Engineer: The target is a Hedgehog/Intein (Hint) domain-containing protein from Aliidongia.

Target sequence: MVVLATVDGNDLTWIAADRSLIVTRHGRIIRFTSGDIDVVTAPGSTDPVADGAVAAGDCMRLLDFPKAQLFSVPAQSTLAATGQARVTLLHGEITTRSFTETGISHPLAWEFENHFYLDAETKRVWQSNQNVTPQLPPIKIRVLRPYSGDIA

Starting antibody Fv, with each chain numbered sequentially: VH: DVQLVESGGGLVQPGGSRKLSCAASGFTFSNNFMHWVRQAPEMGLEWVAYISGKTNKKYYGDTVKGRFTISRDNPKNTLFLQMTSLRSEDTAMYYCARLVTFDLEKLTLFDYWGQGTSVTVSS VL: NIMLTQSPSSLAVSAGERVTMSCKSTQSLLQPYKYKSFLAWYQQKPGQSPKLLIYWASKRASGVPDRFTGSGSGTDFTLTINSVQPEDLAVYYCHQQEYPPTFGGGTKLEIK

The predicted pose of the binder on its target:
């Protein structure tokens, strides 16, 4: 379980009991820190998910791994609409728009497949499965209650 | 133990075609980017092509682009190089090679090579 | 494309001697990654496929003897064998992993 710790514009910082830290921007994980792992999306990235403007198209993220002293490592990907999917919330299921992101980082010999499930009206990412670093399996995120303090 | 075994080489006429295979064992093949590297007689090494593990993204050296096609069959742990429009300068020993993945503390370089398969293009 | 130039093209030494060979890159291998040079050294003994010796310019691969030392950064790199053994007879290649990957022309080491 993670607890929302801070809000800075569109950046939400979540902290787990083991002091793992996840920062999201419009549902994209832009920082993940746990133990010896630290990965950050660097400035200069082009990321429709982080921009809150998810659409089919291309993405170029630059990744920093400060503890490994690797900086601005490119991760190139393509987002494609993949239909609809049902997502379980606290109060029932909803139908979401499904997007699949397939990508590659050549310097790391790393490829990934991410999944995002968006509210059709609000464009909120309700569920995702995201690869943040080649060192870890994908991180699954399910939003049971949207941030705003007005959920039941 | 990691093993890479190339096959499919031989004598072929200019303009001809040849399909090379590389059988892999001892690792989860679909997790690794795979490369073809060639070495002409009494010459150095030349990178030919590589293919990503799961999404089949393919990349080619300038000297072979448009004539060679790299592919893989992950269920069968096999890498392929389909060569067409062969020229005498394609005469070489062809190696398949594995990149190390999933270790940011080590450079992702060719850690294992096959023994090679020889292709001779001669009229 | 990043070209790698190795020198000398060949050299002959007696067993026990120290040898040094050079690899020069047309572009810095530190960028975009700032602190890591993506430069490797491979050893190819007669009749064998290449084997990884050194990566990140200076890190020995598993099982590589201490006599092999890589050094350098950016554009200029050196492989040193402190006390050459008869089994070190080989061609040594440098390699860079930027896209597209390229190899140096090799340095042939012979034992007198």
């Amino acid at each position: 379980m993670v607890v929302l710790a801070t809000v800075d514009g569109n950046d939400l910082t979540w902290i787990a009991a083991d002091r793992s830290l996840i920062v999201t921007r419009h549902g994209r994980i832009i920082r993940f820190t746990s133990g010896d792992i630290d990965v950050v999306t660097a400035p200069g990235s082009t990321d429709p998910v982080a921009d809150g403007a998810v659409a089919a198209g291309d993405c170029m993220r630059l990744l920093d791994f400060p503890k490994a002293q690797l900086f601005s490592v490119p991760a190139q990907s393509t987002l494609a609409a993949t239909g609809q999917a049902r997502v379980t919330l606290l109060h029932g299921e909803i139908t979401t728009r499904s997007f699949t992101e397939t990508g590659i980082s050549h310097p790391l010999a790393w490829e990934f497949e991410n999944h995002f499930y968006l509210d059709a009206e609000t464009k909120r990412v309700w569920q995702s499965n995201q690869n943040v670093t080649p060192q870890l399996p994908p991180i699954k995120i399910r939003v049971l209650r949207p941030y705003s303090g007005d959920i039941a | 133990d990691v093993q890479l075994v190339e096959s499919g080489g031989g004598l072929v006429q200019p303009g001809g075609s040849r399909k090379l295979s590389c059988a892999a064992s001892g690792f989860t093949f679909s997790n690794n980017f795979m490369h073809w590297v060639r070495q002409a007689p009494e010459m150095g090494l030349e990178w030919v092509a590589y293919i990503s593990g799961k999404t089949n993204k393919k990349y080619y050296g300038d000297t072979v682009k448009g004539r060679f096609t790299i592919s893989r069959d992950n269920p069968k742990n096999t890498l392929f190089l389909q060569m067409t429009s062969l020229r005498s300068e394609d005469t070489a020993m062809y190696y398949c090679a594995r990149l190390v993945t999933f270790d940011l503390e080590k450079l992702t370089l060719f850690d294992y090579w096959g023994q090679g398969t020889s292709v001779t293009v001669s009229s | 494309n990043i070209m790698l130039t190795q020198s000398p093209s060949s050299l002959a030494v007696s067993a026990g001697e120290r040898v040094t060979m050079s690899c020069k890159s047309t572009q810095s291998l530190l960028q975009p990654y700032k602190y890591k040079s993506f430069l490797a050294w491979y050893q190819q003994k007669p009749g064998q496929s290449p084997k990884l010796l050194i990566y990140w310019a200076s890190k020995r691969a598993s099982g590589v003897p201490d006599r092999f030392t890589g050094s350098g950064s950016g554009t200029d790199f050196t492989l040193t064998i402190n006390s050459v053994q008869p089994e070190d007879l080989a061609v040594y290649y440098c390699h860079q992993q930027e896209y597209p990957p390229t190899f140096g022309g090799g340095t042939k080491l012979e034992i007198k």

Analyst: All structures and binding effects here are computational predictions, not experimental measurements.

Engineer: Is VH p.Thr55Gly with p.Lys57Val a predicted upgrade over the start?

Analyst: No, it's a downgrade. These CDR-H2 mutations remove a hydroxyl and a positive charge, but neither design has a reliable pose, so contacts can't explain it.

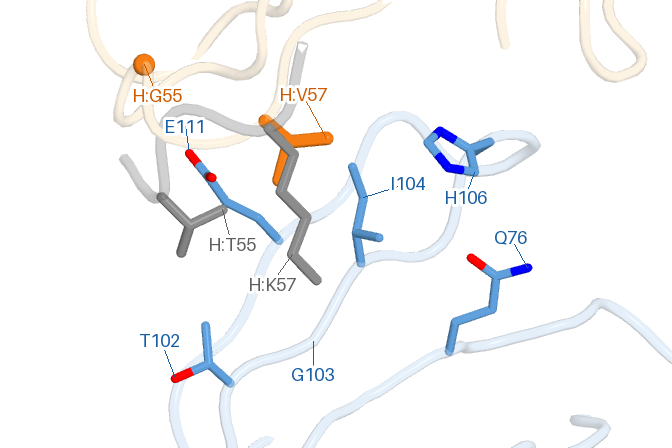
VH p.Thr55Gly and p.Lys57Val with target Thr102, Ile104 and Glu111, showing old side chains gray, new ones orange and target residues blue. Here and below, any dashes link polar atoms that lie close in one sampled model; the text goes by what most predictions agree on, which may be fewer bonds.

Engineer: Do VH p.Lys54Arg, VL p.Tyr33Thr and VL p.Lys36Phe make the modelled association less stable?

Analyst: Yes, it becomes less stable. CDR-H2 keeps its charge while CDR-L1 loses one ring and gains another, and the pose remains too uncertain to interpret.

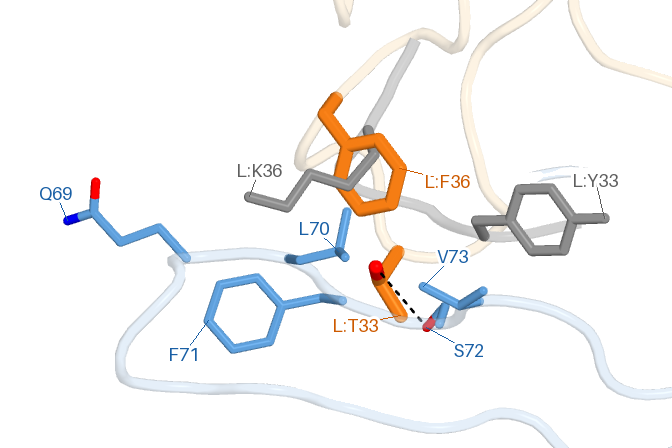
VL p.Tyr33Thr and p.Lys36Phe with target Gln69 to Val73, the old binder overlaid on the new pose.

Engineer: What's the predicted binding outcome of VH p.Phe102Met with VL p.Tyr33Trp and p.Tyr35Gln?

Analyst: A reduction. Replacing these aromatics in CDR-H3 and CDR-L1 still gives no dependable pose. The starting design remains the template.

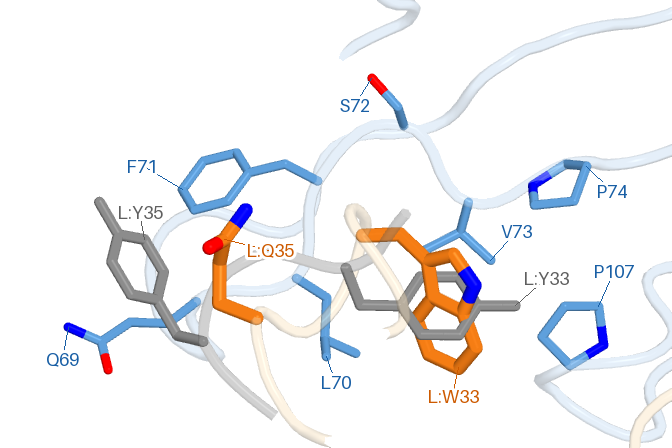
VL p.Tyr33Trp and p.Tyr35Gln with target Leu70, Phe71 and Val73.

Engineer: Which direction does predicted binding move with VH p.Asn56Leu, VH p.Phe102Gly and VL p.Pro32Ile?

Analyst: Upward, and a credible pose appears. VH Gly102 makes a backbone hydrogen bond with target Leu108, while VH Leu56 only grazes Glu111. VL Ile32 packs against target Val73 and Pro107 and bonds backbone to backbone with Phe71. Unlike proline, isoleucine has an amide hydrogen to donate, which may help, though no mutation is isolated. This becomes the template.

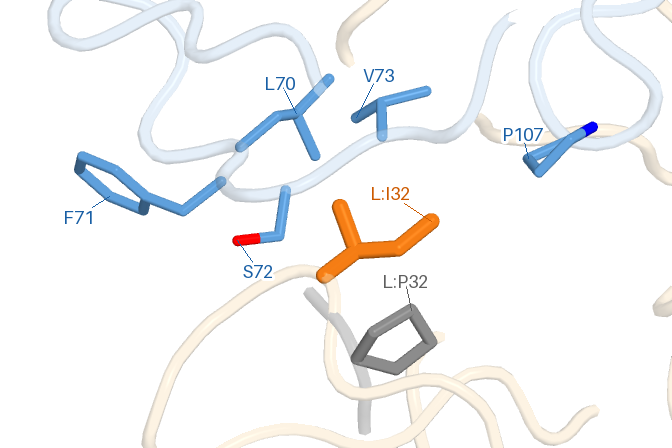
VL p.Pro32Ile with target Phe71, Val73 and Pro107.

Engineer: Is VH p.Gly53Glu with p.Tyr59Arg and p.Leu104Val a predicted upgrade?

Analyst: No, it's a large downgrade, and the pose is lost. In the template, VH Gly53's backbone bonds to target Glu111, which might repel an incoming glutamate. VH Tyr59 rests on target Ile104 and His106, and VH Leu104 on Phe65, Ala68, Leu70, Leu108 and Gln135. A charged arginine and a shorter valine may suit those largely hydrophobic surfaces poorly.

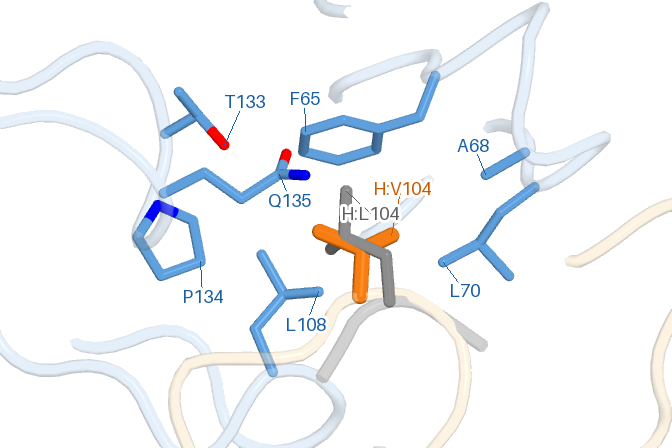
VH p.Leu104Val with target Phe65, Leu70 and Leu108.

Engineer: Do VH p.Gly53Arg, VH p.Thr101Val and VL p.Leu30Met destabilize the modelled association?

Analyst: No, stability is about the same. VH Arg53 keeps the backbone bond to target Glu111. VL Met30 gains packing on target Val73 and Pro107, and VH Tyr50 on Ile104. However, VH Val101 drops threonine's faint contacts with target Leu108 and Ala109, and VH Leu99 leaves Ala109. Gains and losses may cancel; the template stays.

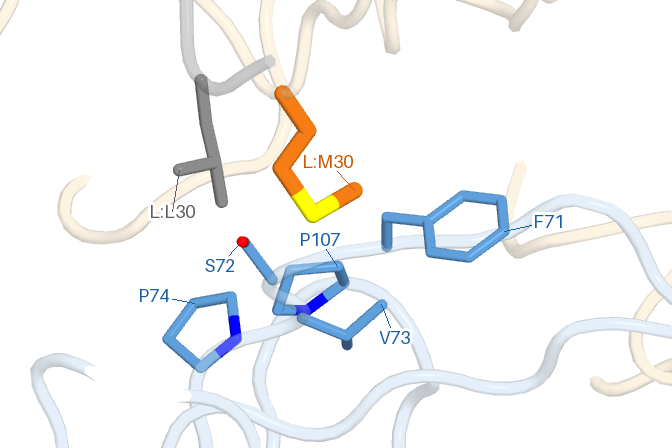
VL p.Leu30Met with target Val73 and Pro107.

Engineer: What's the predicted binding outcome of VL p.Tyr33Arg?

Analyst: No meaningful shift. Tyrosine packs on target Phe71, whereas arginine lies along Gln69 and Leu70 and hydrogen-bonds to Ala68's backbone. It looks like an even trade, and isn't kept.

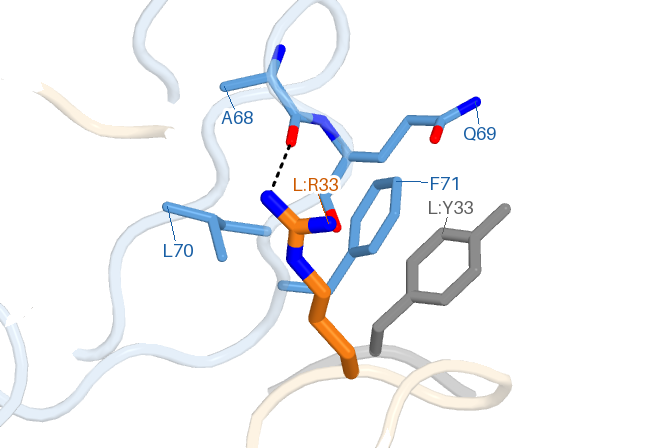
VL p.Tyr33Arg with target Ala68 to Phe71.

Engineer: Which direction does predicted binding move with VH p.Gly53Lys, p.Thr55Gly and p.Thr108Lys?

Analyst: Downward, with no trustworthy pose. Like Gly53, the template's VH Thr55 bonds to target Glu111 through its backbone, but it adds a side-chain bond that glycine cannot make. VH Thr108 bonds to target Pro107's backbone and packs on Leu108, where lysine may be too long. Either loss could matter, and the template stands.

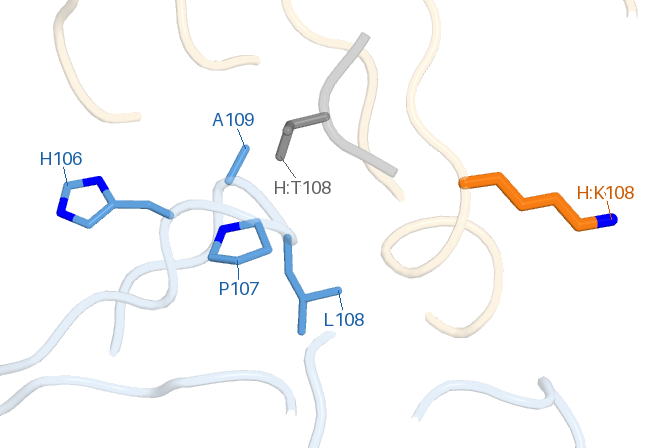
VH p.Thr108Lys with target Pro107 and Leu108, the variant overlaid on the earlier pose.

Engineer: Is VH p.Leu107Asn with VL p.Glu98Tyr a predicted upgrade?

Analyst: Yes, it's an upgrade, and the new template. In CDR-L3, Glu98 has no lasting contact, but tyrosine packs on target Pro74 and Pro107, plausibly because aromatic rings sit well against prolines. VH Asn107 gives up leucine's contact with target Leu70, and VL Trp56 leaves it too. VL Lys36 and Phe38 take over there, with Phe38 also reaching Val73. The credit belongs to the pair.

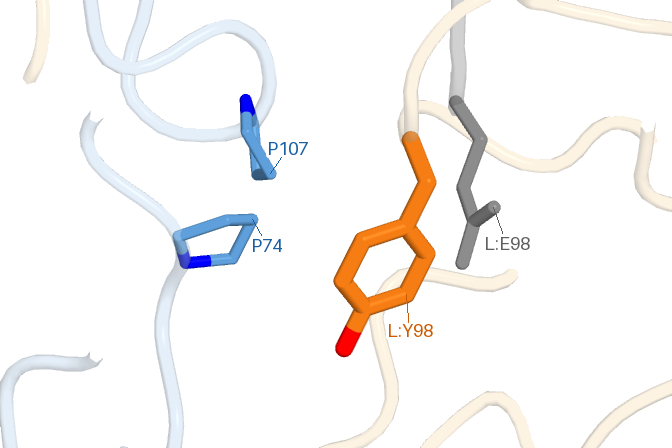
VL p.Glu98Tyr with target Pro74 and Pro107.

Engineer: Do VH p.Phe33Tyr and p.Leu104Val make the modelled association less stable?

Analyst: Yes, it becomes less stable, so both are dropped. In CDR-H1, tyrosine keeps phenylalanine's contacts with target Ile104 and Ala109 but loses Trp110 and Glu111. In CDR-H3, the shorter valine no longer reaches target Leu70 or Gln135. VH Thr108 picks up Ala109, apparently too little to offset the thinner packing.

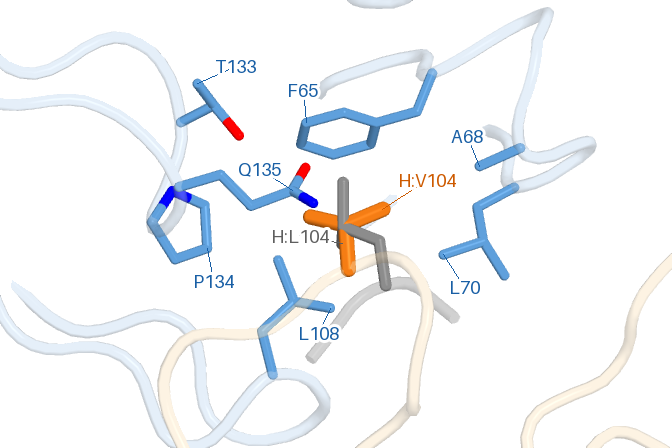
VH p.Leu104Val with target Phe65, Leu70, Leu108 and Gln135.

Engineer: What's the predicted binding outcome of VH p.Phe33Ser with p.Glu105Ile?

Analyst: A large reduction, without a reliable pose. VH Glu105 only brushes target Gln135, while VH Phe33 covers Ile104, Ala109, Trp110 and Glu111. Shrinking that ring to a small polar serine is the likelier cause, though it isn't tested alone.

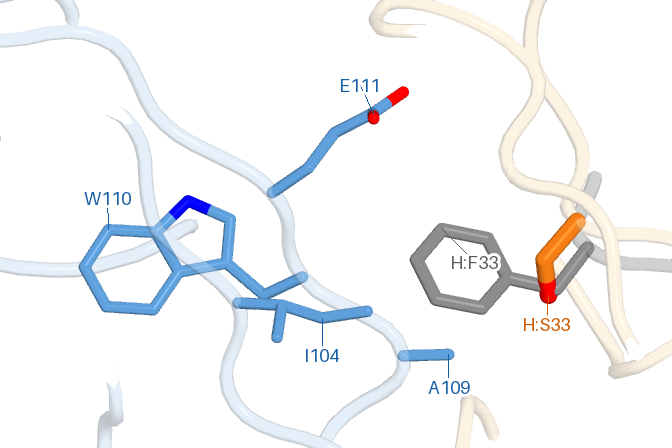
VH p.Phe33Ser with target Ile104 and Ala109 to Glu111, the variant overlaid on the earlier pose.

Engineer: Which direction does predicted binding move with VH p.Gly53Lys alone?

Analyst: Upward, so it joins the template. Glycine now just skims target Glu111, whereas lysine makes a backbone hydrogen bond to it. No salt bridge appears, so lysine may help by steadying the loop. Its earlier setback, like arginine's flat result, comes with other mutations on a different template.

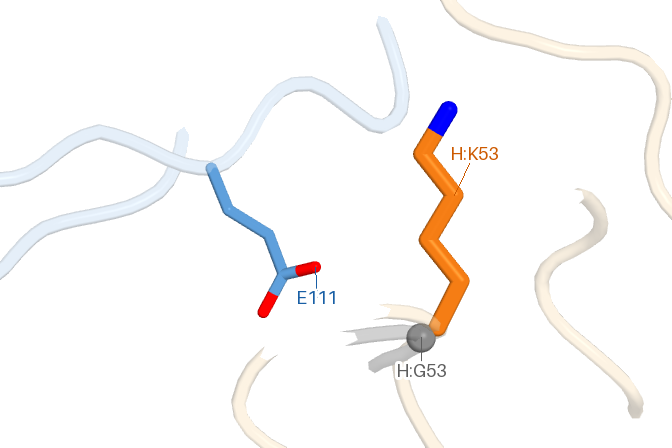
VH p.Gly53Lys with target Glu111.

Engineer: Is VH p.Lys57Val alone a predicted upgrade?

Analyst: No, it's a large downgrade, and the pose becomes unreliable. This lysine makes only glancing contact with target Thr102 and Gly103, too little to explain the drop. Its charge or its effect on CDR-H2's shape might matter.

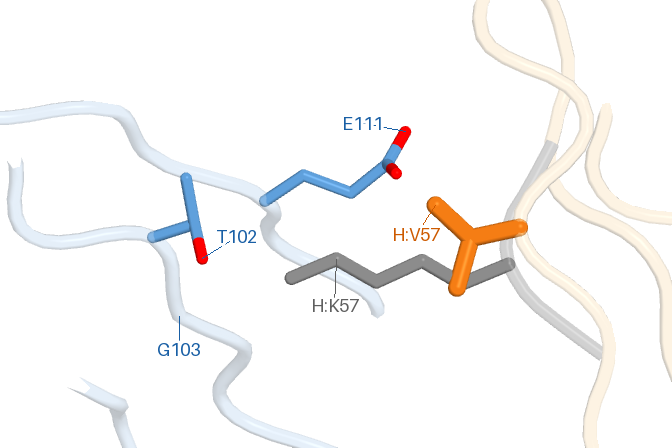
VH p.Lys57Val with target Thr102, Gly103 and Glu111, the variant overlaid on the earlier pose.

Engineer: Do VH p.Ser52Thr, VH p.Thr101Ser and VL p.Tyr35Gly destabilize the modelled association?

Analyst: No, it becomes more stable, and all are kept. VH Thr52 retains serine's hydrogen bond to target Glu111 and adds packing, presumably through its extra methyl. VH Ser101 loses a faint contact with target Leu108. VL Gly35 swaps tyrosine's packing on target Phe71 for light touches on Gln69 and Phe71. Their separate contributions are unknown.

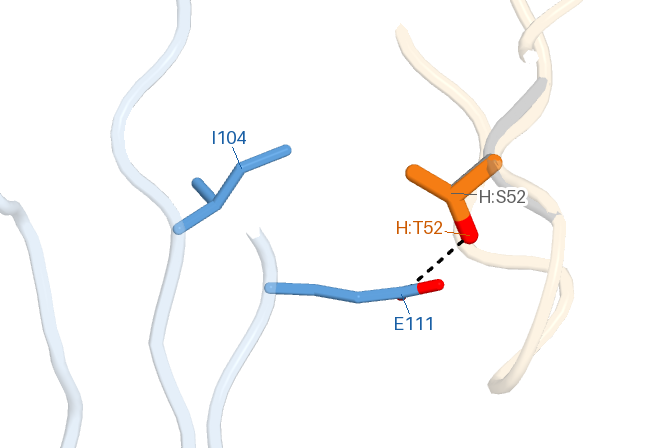
VH p.Ser52Thr with target Ile104 and Glu111.

Engineer: Which design comes out best overall?

Analyst: That last one, predicted to bind far better than the start, with moderate confidence in its interface.

Final sequence: VH: DVQLVESGGGLVQPGGSRKLSCAASGFTFSNNFMHWVRQAPEMGLEWVAYITKKTLKKYYGDTVKGRFTISRDNPKNTLFLQMTSLRSEDTAMYYCARLVSGDLEKNTLFDYWGQGTSVTVSS VL: NIMLTQSPSSLAVSAGERVTMSCKSTQSLLQIYKGKSFLAWYQQKPGQSPKLLIYWASKRASGVPDRFTGSGSGTDFTLTINSVQPEDLAVYYCHQQYYPPTFGGGTKLEIK

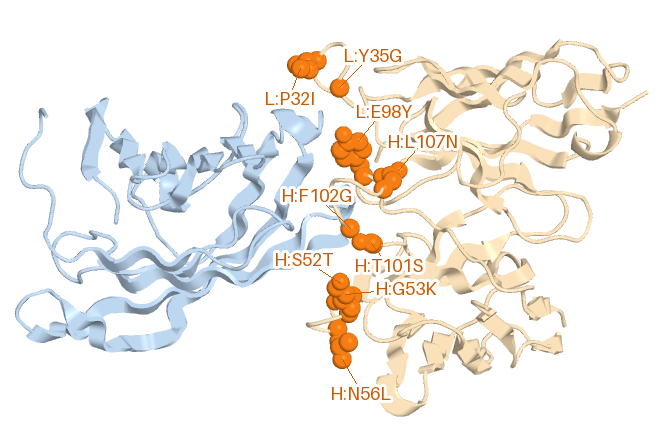
The final complex, with the target pale blue, the binder pale orange and side chains differing from the start as orange spheres.

Engineer: What does this target want from a binder?

Analyst: The predictions favor hydrogen-bond donors around target Glu111, supplied by hydroxyls at VH Thr52 and Thr55 and the backbone of VH Lys53, Lys54 and Thr55.

They also favor broad hydrophobic cover. VH Phe33, Tyr50 and Tyr59 surround target Ile104, VH Leu104 spans Phe65, Leu70 and Leu108, and the compact VH Thr108 bonds to Pro107's backbone. VL Ile32 meets target Phe71, VL Lys36 bonds to the backbone of Ala68 and Gln69, and the rings of VL Phe38, Tyr98 and Tyr99 cover Val73, Pro74, Pro107 and His106.

They disfavor valine at VH 57. On less direct evidence from combined mutations, they also disfavor replacing VH Phe33, shortening VH Leu104, removing VH Thr55's hydroxyl, an acid at VH 53, and long, charged side chains at VH 59 or 108.